Designing a minibinder for a nuclear transport factor 2 family protein

The target is a nuclear transport factor 2 family protein from Miniimonas.

Target sequence: MIEPSGTASLHEAESAFQVAFRTGDVVALEEILHPDVRYVGPDGITVDRAADLAARRSGVLVLDEVVELDREVQVFGPVGVSRVLLHLAGSVSGQPIDATLIYTRTWQWVEGRWIVVAAHASLGAVGSQVQAA

Starting binder sequence: DEEKERRLRQLRERVEFAKERHRRGELTSDDIFSLLIFLYTFLVKNPDGPEEAEEILEIIEELRKDQ

Computed backbone of the complex, before any changes:
Amino acid sequence: MIEPSGTASLHEAESAFQVAFRTGDVVALEEILHPDVRYVGPDGITVDRAADLAARRSGVLVLDEVVELDREVQVFGPVGVSRVLLHLAGSVSGQPIDATLIYTRTWQWVEGRWIVVAAHASLGAVGSQVQAA
Amino acid sequence: DEEKERRLRQLRERVEFAKERHRRGELTSDDIFSLLIFLYTFLVKNPDGPEEAEEILEIIEELRKDQ
């Protein structure tokens, strides 16, 4: 059965993705990410699934905390969009990171589940500590 | 190859920019995070080039000590 799912199931998918994302669960990430997914980071550069998974597998990116500060989901039939404001703490090759980013993920409902088909992260204007007032 | 060299050149340029801001007392944590974003992307795209990344990591470490 393939029905477009509602916002509740997209909320569940986003939450499951964040668990896998925080813990570096490469098996779960590979199941949630479409094979042809493209991720664009805050530097504007595109990374494919294999490269993203390899960075997690090798420990180049290690996350200790992923704290959601805000979330918005939209469903357009079999297409979903989630926008989340996340506080991240961890390291890049041993160098500490502590930053707030906005992630936008585009999802597709396929064979009874949501999979991520595109993602983008940017520095949040709200996430900038300078503007908290 | 050409893409690796281009990205390394971009990364080194951003390091020099951060060093200049540091000399002026204007280096911020956002500047450091920006460098780490570019370094991350370099490492993801060039898994066989960790020596270049280590040089840049040492510079980032020194910049952070002097904040």

Every structure and every change in binding described here comes from computation, and none has been measured.

What happens when the starting binder, our reference, receives Thr41→Ser + Pro50→Glu? Thr41, in the binder's second helix, hydrogen-bonds to target Asp43 and rests against target Ile45, while Pro50, in the third helix, has no lasting contact. Predicted affinity decreases sharply. The variant cannot be placed reliably on the target, so there are no contacts to explain the loss, and neither mutation can be singled out.

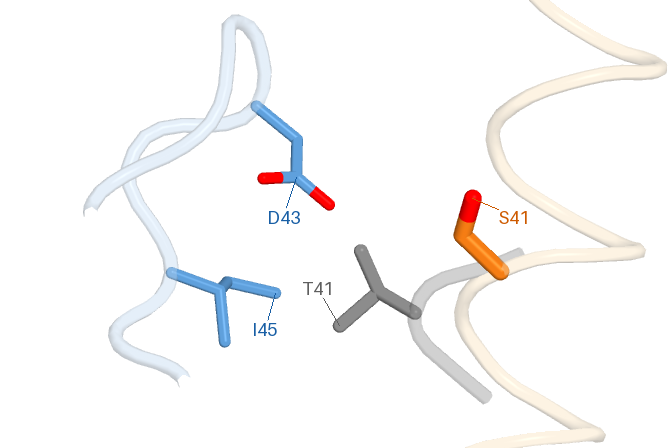
Thr41→Ser near target Asp43 and Ile45, overlaid on the earlier pose, with the old side chain gray, the new one orange and target residues blue. Each close-up shows one of several predicted models, with close polar atoms joined by dashes; the description keeps to bonds found in a majority of the models.

How does the second helix respond to Ser34→Val + Val44→Ala + Lys45→Leu? Ser34 has no regular partner, Val44 lies against target Val47 and Ala51, and Lys45 hydrogen-bonds to the backbone of target Thr46. Predicted affinity increases greatly, and this variant becomes the reference. Val34 meets target Leu123, as binder Asp30 now does too, while Ala44 only grazes target Ala51 and Ala55, and Leu45 grazes target Ile45 and Ala51. Covering the nonpolar Leu123 may help, though the three mutations share the credit.

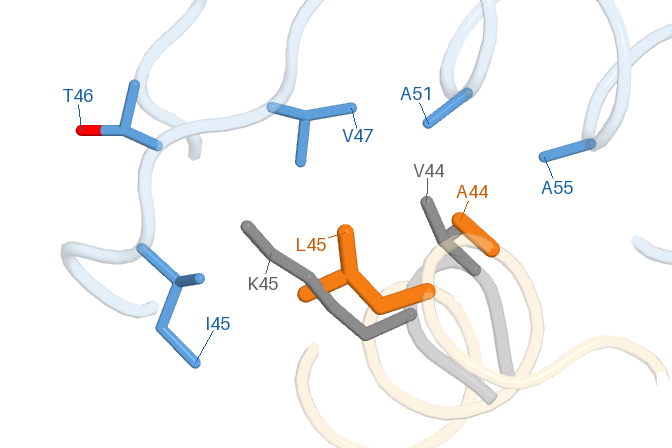
Lys45→Leu + Val44→Ala with target Ile45, Thr46, Val47, Ala51 and Ala55.

What would you expect from Ile37→Phe + Leu57→Ile? Ile37, in the second helix, sits against the target loop at Pro42 and Asp43, and Leu57, in the third, touches target Ser93 and Gln95. The result is a large decrease in predicted affinity, so the reference stays. Phe37 keeps both partners and reaches target Tyr39 and Gly41, while Ile57 retains only Gln95. Touching more residues need not mean fitting better, and the ring may be too bulky for this loop.

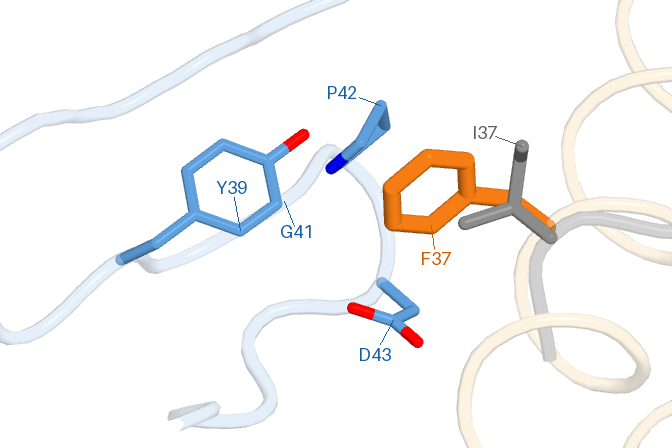
Ile37→Phe with target Tyr39, Gly41, Pro42 and Asp43.

Where does Phe33→Tyr + Leu36→Phe lead? Both sit in the second helix, Phe33 against target Ile97, Ala99, Leu101 and Leu123, and Leu36 against target Val92, Gln95 and Ile97. Predicted affinity decreases steeply, and the pair is dropped. No dependable bound arrangement emerges. A hydroxyl on a greasy surface or crowding at position 36 could be responsible, but both explanations are conjecture.

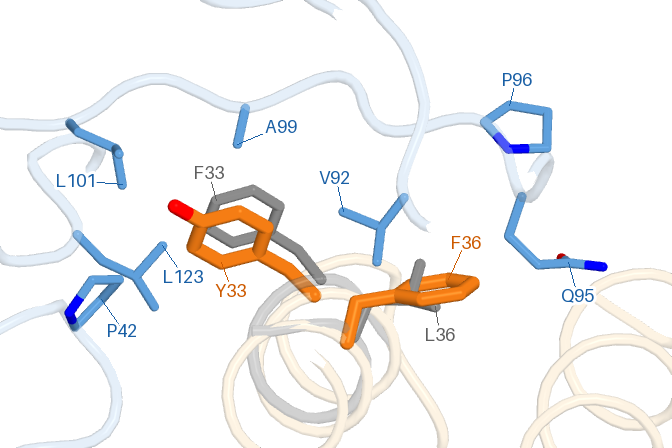
Phe33→Tyr + Leu36→Phe overlaid on the earlier pose, near target Val92, Gln95, Ala99, Leu101 and Leu123.

What if an earlier pair returns as Ile37→Phe + Leu57→Ile + Glu61→Lys? Ile37 touches target Pro42 and Asp43, Leu57 touches target Ser93 and Gln95, and Glu61, in the third helix, hydrogen-bonds to that same glutamine. Predicted affinity decreases, and the reference stands. Phe37 again extends to target Tyr39 and Gly41, Ile57 keeps only Ser93, and Lys61 touches Gln95 without the hydrogen bond. The loss is milder than with the pair alone, so lysine seems to soften it, for reasons the contacts do not reveal.

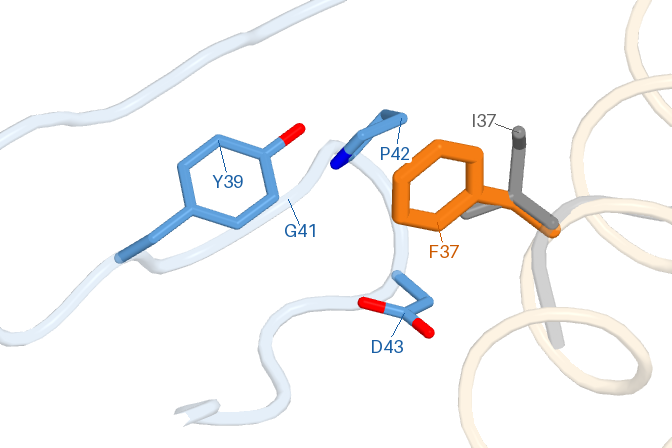
Ile37→Phe beside target Tyr39, Gly41, Pro42 and Asp43.

How about Gln10→Glu + Tyr40→Leu? Gln10, in the first helix, brushes target Ile45, and Tyr40, in the second, lies against target Ala55, Val60 and Leu61. Predicted affinity is essentially unchanged, and the reference is kept. Glu10 still brushes Ile45, Leu40 keeps the tyrosine's partners, and binder Phe33 and Ala44 settle against target Pro42 and Ala51, respectively. The patch facing position 40 apparently accepts a nonpolar side chain with or without a ring.

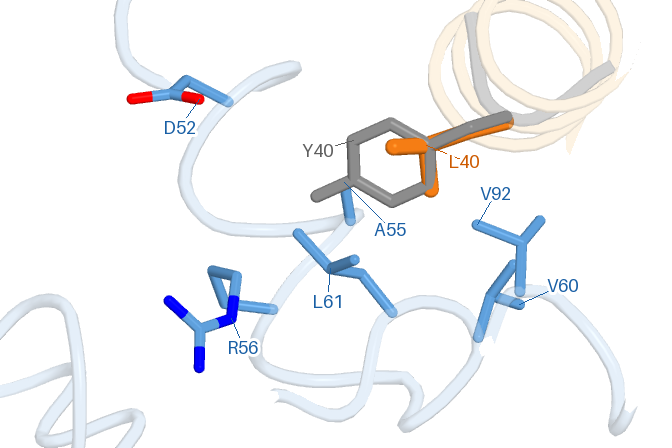
Tyr40→Leu with target Asp52, Ala55, Arg56, Val60, Leu61 and Val92.

What follows from Leu36→His + Ala44→Phe? Leu36 contacts target Val92, Gln95 and Ile97, while Ala44 just reaches target Ala51 and Ala55. This trial brings a large decrease in predicted affinity and is set aside. The binder's placement is too uncertain to yield contacts. Histidine may be too polar for its neighbors, or phenylalanine too large for the space beside the target's helix.

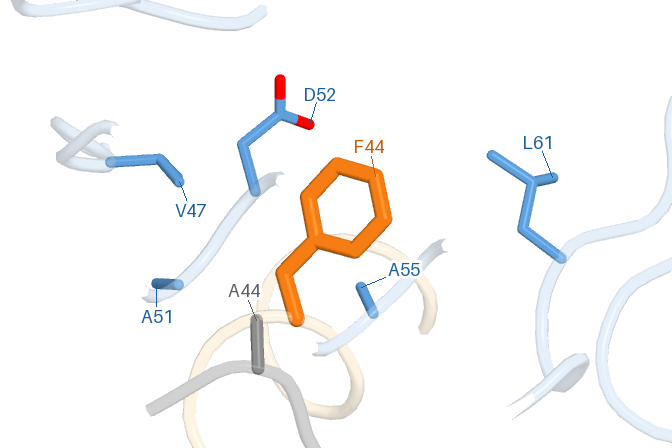
Ala44→Phe with target Val47, Ala51, Asp52, Ala55 and Leu61.

What happens when two side chains shrink, as in Ile37→Ala + Thr41→Ser? Ile37 touches target Pro42 and Asp43, and Thr41 hydrogen-bonds to Asp43 and touches target Ile45. Predicted affinity holds about level, leaving the reference in place. Ala37 touches only Asp43, Ser41 preserves both of the threonine's interactions, and binder Tyr40 gains a hydrogen bond to target Asp52. Position 37 seems to tolerate less bulk, and a hydroxyl appears sufficient at 41 in this background.

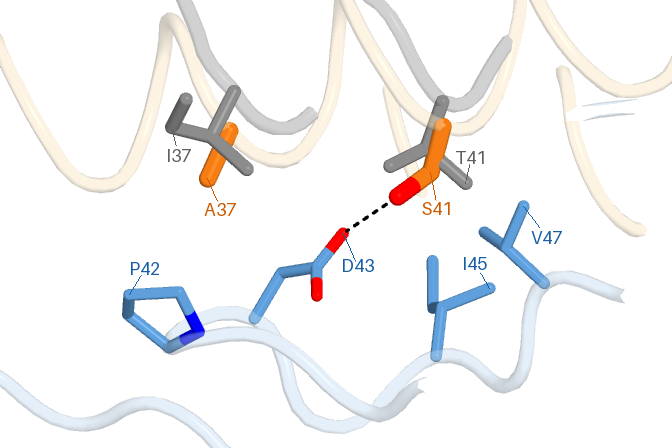
Thr41→Ser + Ile37→Ala with target Pro42, Asp43, Ile45 and Val47.

What do you make of Phe38→Gly + Pro50→Glu? Phe38, in the second helix, leans on target Asp43 and Ile45, and Pro50 has no lasting contact. Predicted affinity increases, making this the new reference. Gly38 hardly reaches Asp43 and Glu50 stays off the interface, but binder Arg14 now hydrogen-bonds to the backbone of Asp43. Binder Val34 also meets Asp43, and binder Phe33 meets target Pro42. Removing the ring may let that loop nestle closer, although the two mutations cannot be separated here.

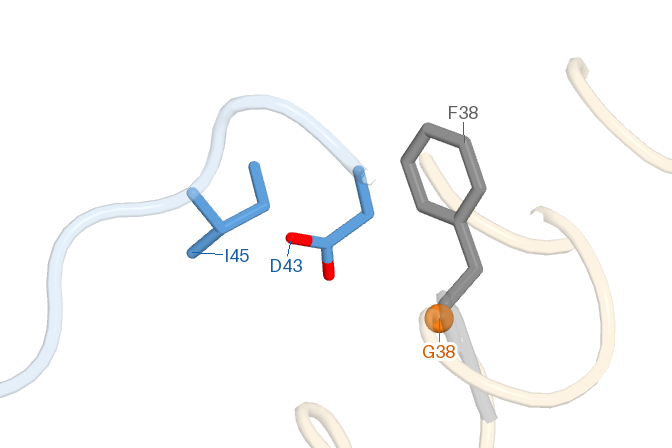
Phe38→Gly with target Asp43 and Ile45.

How does this reference take Thr41→Ser + Glu61→Lys? Thr41 hydrogen-bonds to target Asp43, and Glu61 to target Gln95. There is little change in predicted affinity, and neither mutation is adopted. Ser41 keeps its bond, while Lys61 merely rests against Gln95. Binder Val34 leaves target Leu123, and binder Tyr40 loses a hydrogen bond that the reference makes to the backbone of target Arg56. These lost interactions may contribute only modestly.

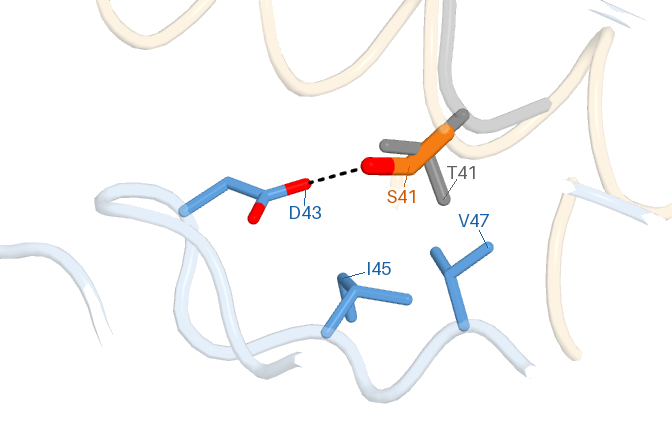
Thr41→Ser with target Asp43, Ile45 and Val47.

What comes of His22→Asp + Leu27→Ile? His22 is in the binder's first helix and Leu27 in the following loop, and neither has a steady partner on the target. Predicted affinity stays about the same, and the reference is retained. The new residues also lie off the interface, which probably explains the result, although binder Val34 again parts from target Leu123.

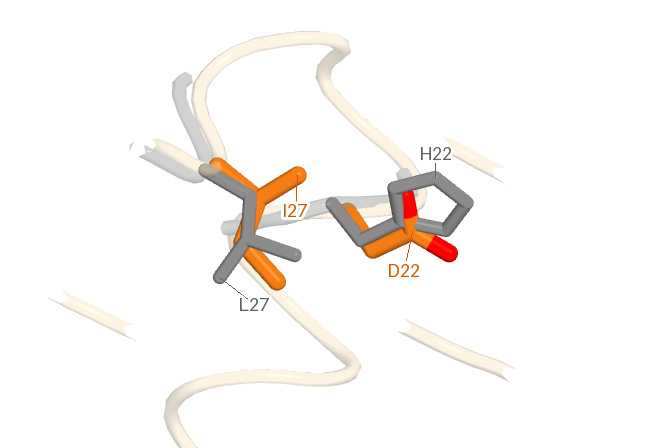
His22→Asp + Leu27→Ile, with no target residue near enough to draw.

And what of mutations near the binder's two ends, Asp1→Ser + Arg64→Leu? Asp1 has no regular contact, whereas Arg64, in the third helix, rests on target Pro96 and hydrogen-bonds to its backbone and to target Gln95. Predicted affinity decreases, so both are discarded. Ser1 stays clear of the target, and Leu64 only lies against Gln95. Leucine's side chain cannot donate hydrogen bonds, which is the likeliest cause of the loss.

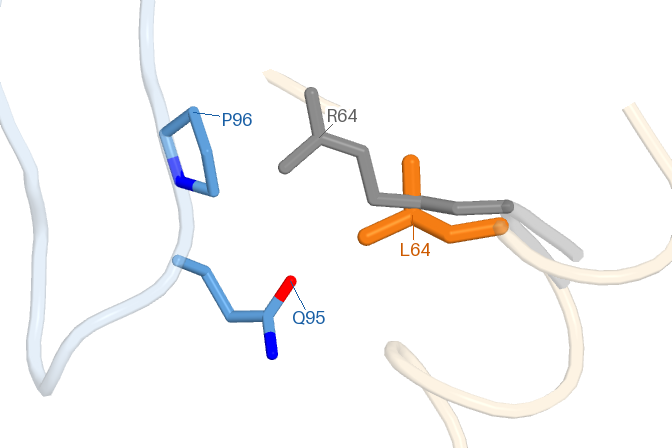
Arg64→Leu with target Gln95 and Pro96.

What does Ile37→Tyr + Leu45→Val do? Ile37 sits against target Pro42 and Asp43, and binder Leu45 against target Val47. A sharp decrease in predicted affinity leaves the reference as it is. Tyr37 keeps both partners and adds a hydrogen bond to target Tyr39, while Val45 only skims target Val47 and Ala51. The new bond may be outweighed by a poorly fitting ring, by the shorter reach at position 45, or by both.

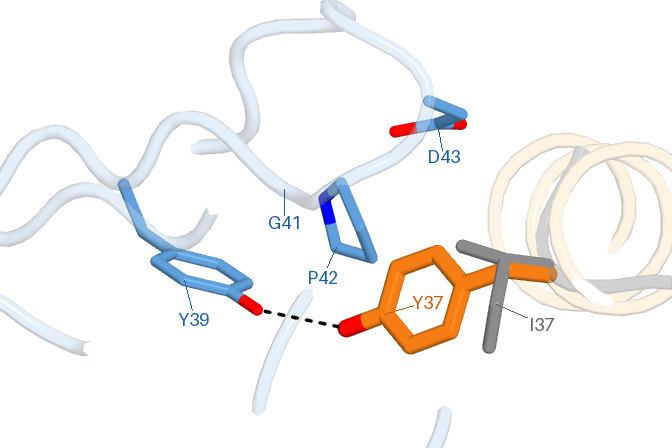
Ile37→Tyr with target Tyr39, Gly41, Pro42 and Asp43.

How does Leu8→Phe + Ile37→Phe + Arg64→Leu fare? Leu8, in the first helix, is off the interface, Ile37 touches target Pro42 and Asp43, and Arg64 bonds to target Gln95 and Pro96. Predicted affinity decreases greatly, and nothing is carried forward. Phe8 finds no partner, Phe37 adds target Tyr39, and Leu64 scarcely reaches Gln95. The loss exceeds that of the earlier Arg64→Leu trial, consistent with an added cost from the ring at 37.

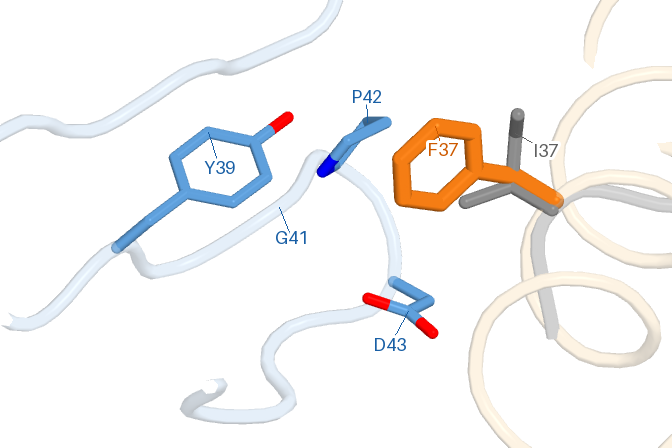
Ile37→Phe near target Tyr39, Gly41, Pro42 and Asp43.

What is your guess for Asp1→Ser + Ile37→Phe + Leu57→Ile? Asp1 has no partner, Ile37 meets target Pro42 and Asp43, and Leu57 now touches only target Ser93. Predicted affinity decreases by a wide margin, and the reference remains. Ser1 is still free, Phe37 spreads to target Tyr39 and Gly41, and Ile57 shifts to target Gln95. Binder Val34 and Leu45 lose target Leu123 and Val47, respectively, suggesting that the ring may disturb how the whole helix sits.

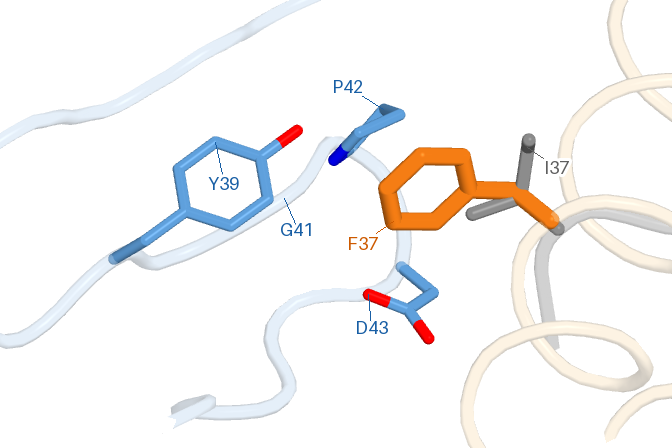
Ile37→Phe alongside target Tyr39, Gly41, Pro42 and Asp43.

What results from Asp30→Ser + Leu36→His? Asp30, early in the second helix, touches target Leu123, and Leu36 touches target Val92, Gln95 and Ile97. The decrease in predicted affinity is large, and the pair is dropped. Ser30 almost loses Leu123, while His36 keeps its neighbors and hydrogen-bonds to Gln95, as does the backbone of binder Leu57. Meanwhile binder Glu61 and Arg64 lose their bonds to Gln95, and Arg64 its bond to target Pro96. Histidine may compete with the existing polar network while suiting its nonpolar neighbors less well.

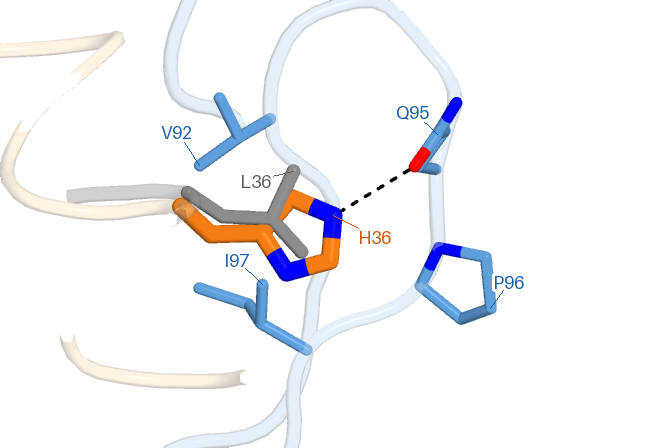
Leu36→His with target Val92, Gln95, Pro96 and Ile97.

Where does Phe33→Val + Leu57→Ile take us? Phe33 spans target Pro42, Ile97, Ala99, Leu101 and Leu123, and Leu57 touches target Ser93. Predicted affinity hardly moves, so the reference is kept. Val33 reaches only Ala99, and Ile57 moves to target Gln95. New contacts may compensate, since binder Leu39 and Tyr40 meet target Val92 and Tyr40 hydrogen-bonds to target Asp52. The tolerance of Ile57 here also points toward Phe37 as the main problem when those two appear together.

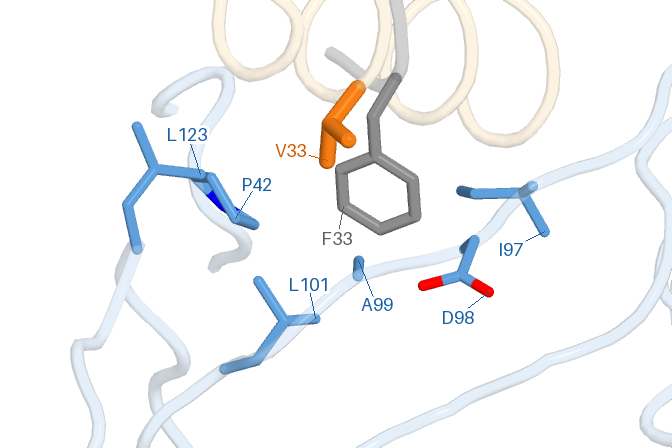
Phe33→Val with target Pro42, Ile97, Ala99, Leu101 and Leu123.

What should we expect of Phe33→Tyr + Ala44→Gly? Phe33 covers that same nonpolar patch, and Ala44 rests on target Ala55. Predicted affinity decreases strongly, and neither is kept. Tyr33 loses target Pro42 and Leu123, Gly44 only brushes target Ala51, Ala54 and Ala55, and binder Ile37 and Thr41 lose, respectively, a contact and a hydrogen bond with target Asp43. Both trials with Tyr33 go poorly, suggesting an unwelcome hydroxyl, though glycine may also loosen the helix.

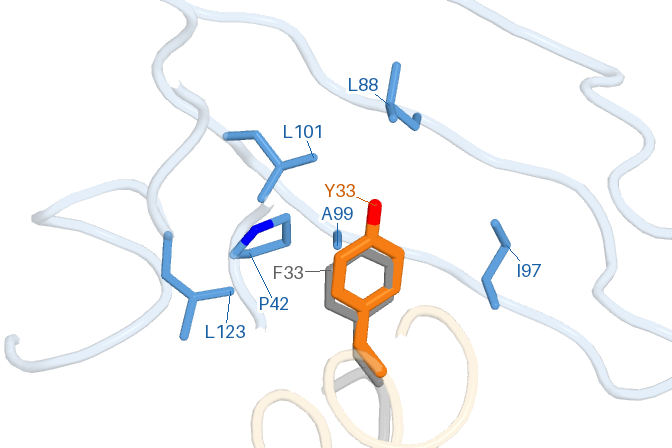
Phe33→Tyr with target Pro42, Leu88, Ile97, Ala99, Leu101 and Leu123.

How does the binder respond to Tyr40→Phe + Ala44→Lys? Tyr40 touches target Ala55, Val60 and Leu61 and hydrogen-bonds to the backbone of target Arg56, while Ala44 also touches Ala55. Predicted affinity decreases sharply, and the reference stands. Phe40 keeps the nonpolar contacts without the bond, and Lys44 touches target Val47 and Ala55 and forms a salt bridge with target Asp52. Since Leu40 is tolerated without a hydroxyl in an earlier background, lysine is the likelier cause, perhaps costing more to accommodate than its salt bridge returns.

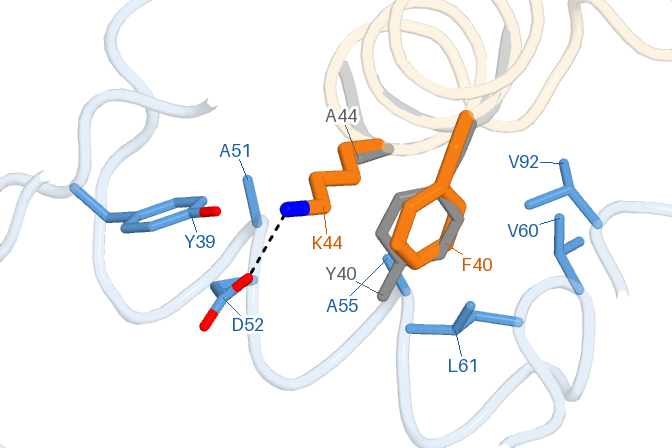
Tyr40→Phe + Ala44→Lys with target Ala51, Asp52, Ala55, Val60 and Leu61.

The best design overall carries Ser34→Val + Phe38→Gly + Val44→Ala + Lys45→Leu + Pro50→Glu. Its predicted affinity is far above that of the starting binder, and its interface is modelled with confidence.

Final binder sequence: DEEKERRLRQLRERVEFAKERHRRGELTSDDIFVLLIGLYTFLALNPDGEEEAEEILEIIEELRKDQ

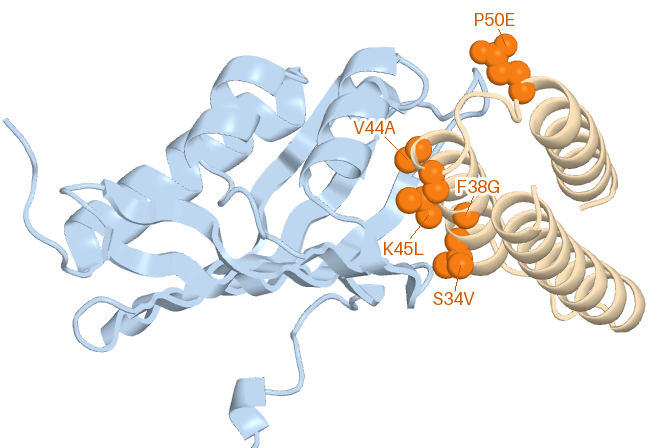
The whole final complex, with the target pale blue, the binder pale orange and side chains that differ from the start as orange spheres.

What, then, does this target want from a binder? The predictions favor a largely nonpolar face on the second helix. Binder Phe33 and Val34 cover the target patch around Ile97, Leu101 and Leu123, binder Leu36 meets target Val92 and Ile97, and binder Tyr40 covers target Ala55, Val60 and Leu61. Valine at 33 and leucine at 40 appear tolerable. Further along, a small Ala44 and a nonpolar Leu45 suit target Ala55 and Val47.

The favored polar contacts center on two target loops. Target Asp43 takes hydrogen bonds from binder Arg14 and a hydroxyl at position 41, with isoleucine or alanine at 37 and glycine at 38 nearby. Target Gln95 and Pro96 pair with the hydrogen-bond donors of binder Arg64, while binder Glu61 seems more replaceable. Because every trial combines mutations, these preferences are inferences, but the predictions argue against aromatic rings at 37, tyrosine at 33, histidine or phenylalanine at 36, large side chains or glycine at 44, and leucine at 64, even when such a change brings a new hydrogen bond or salt bridge.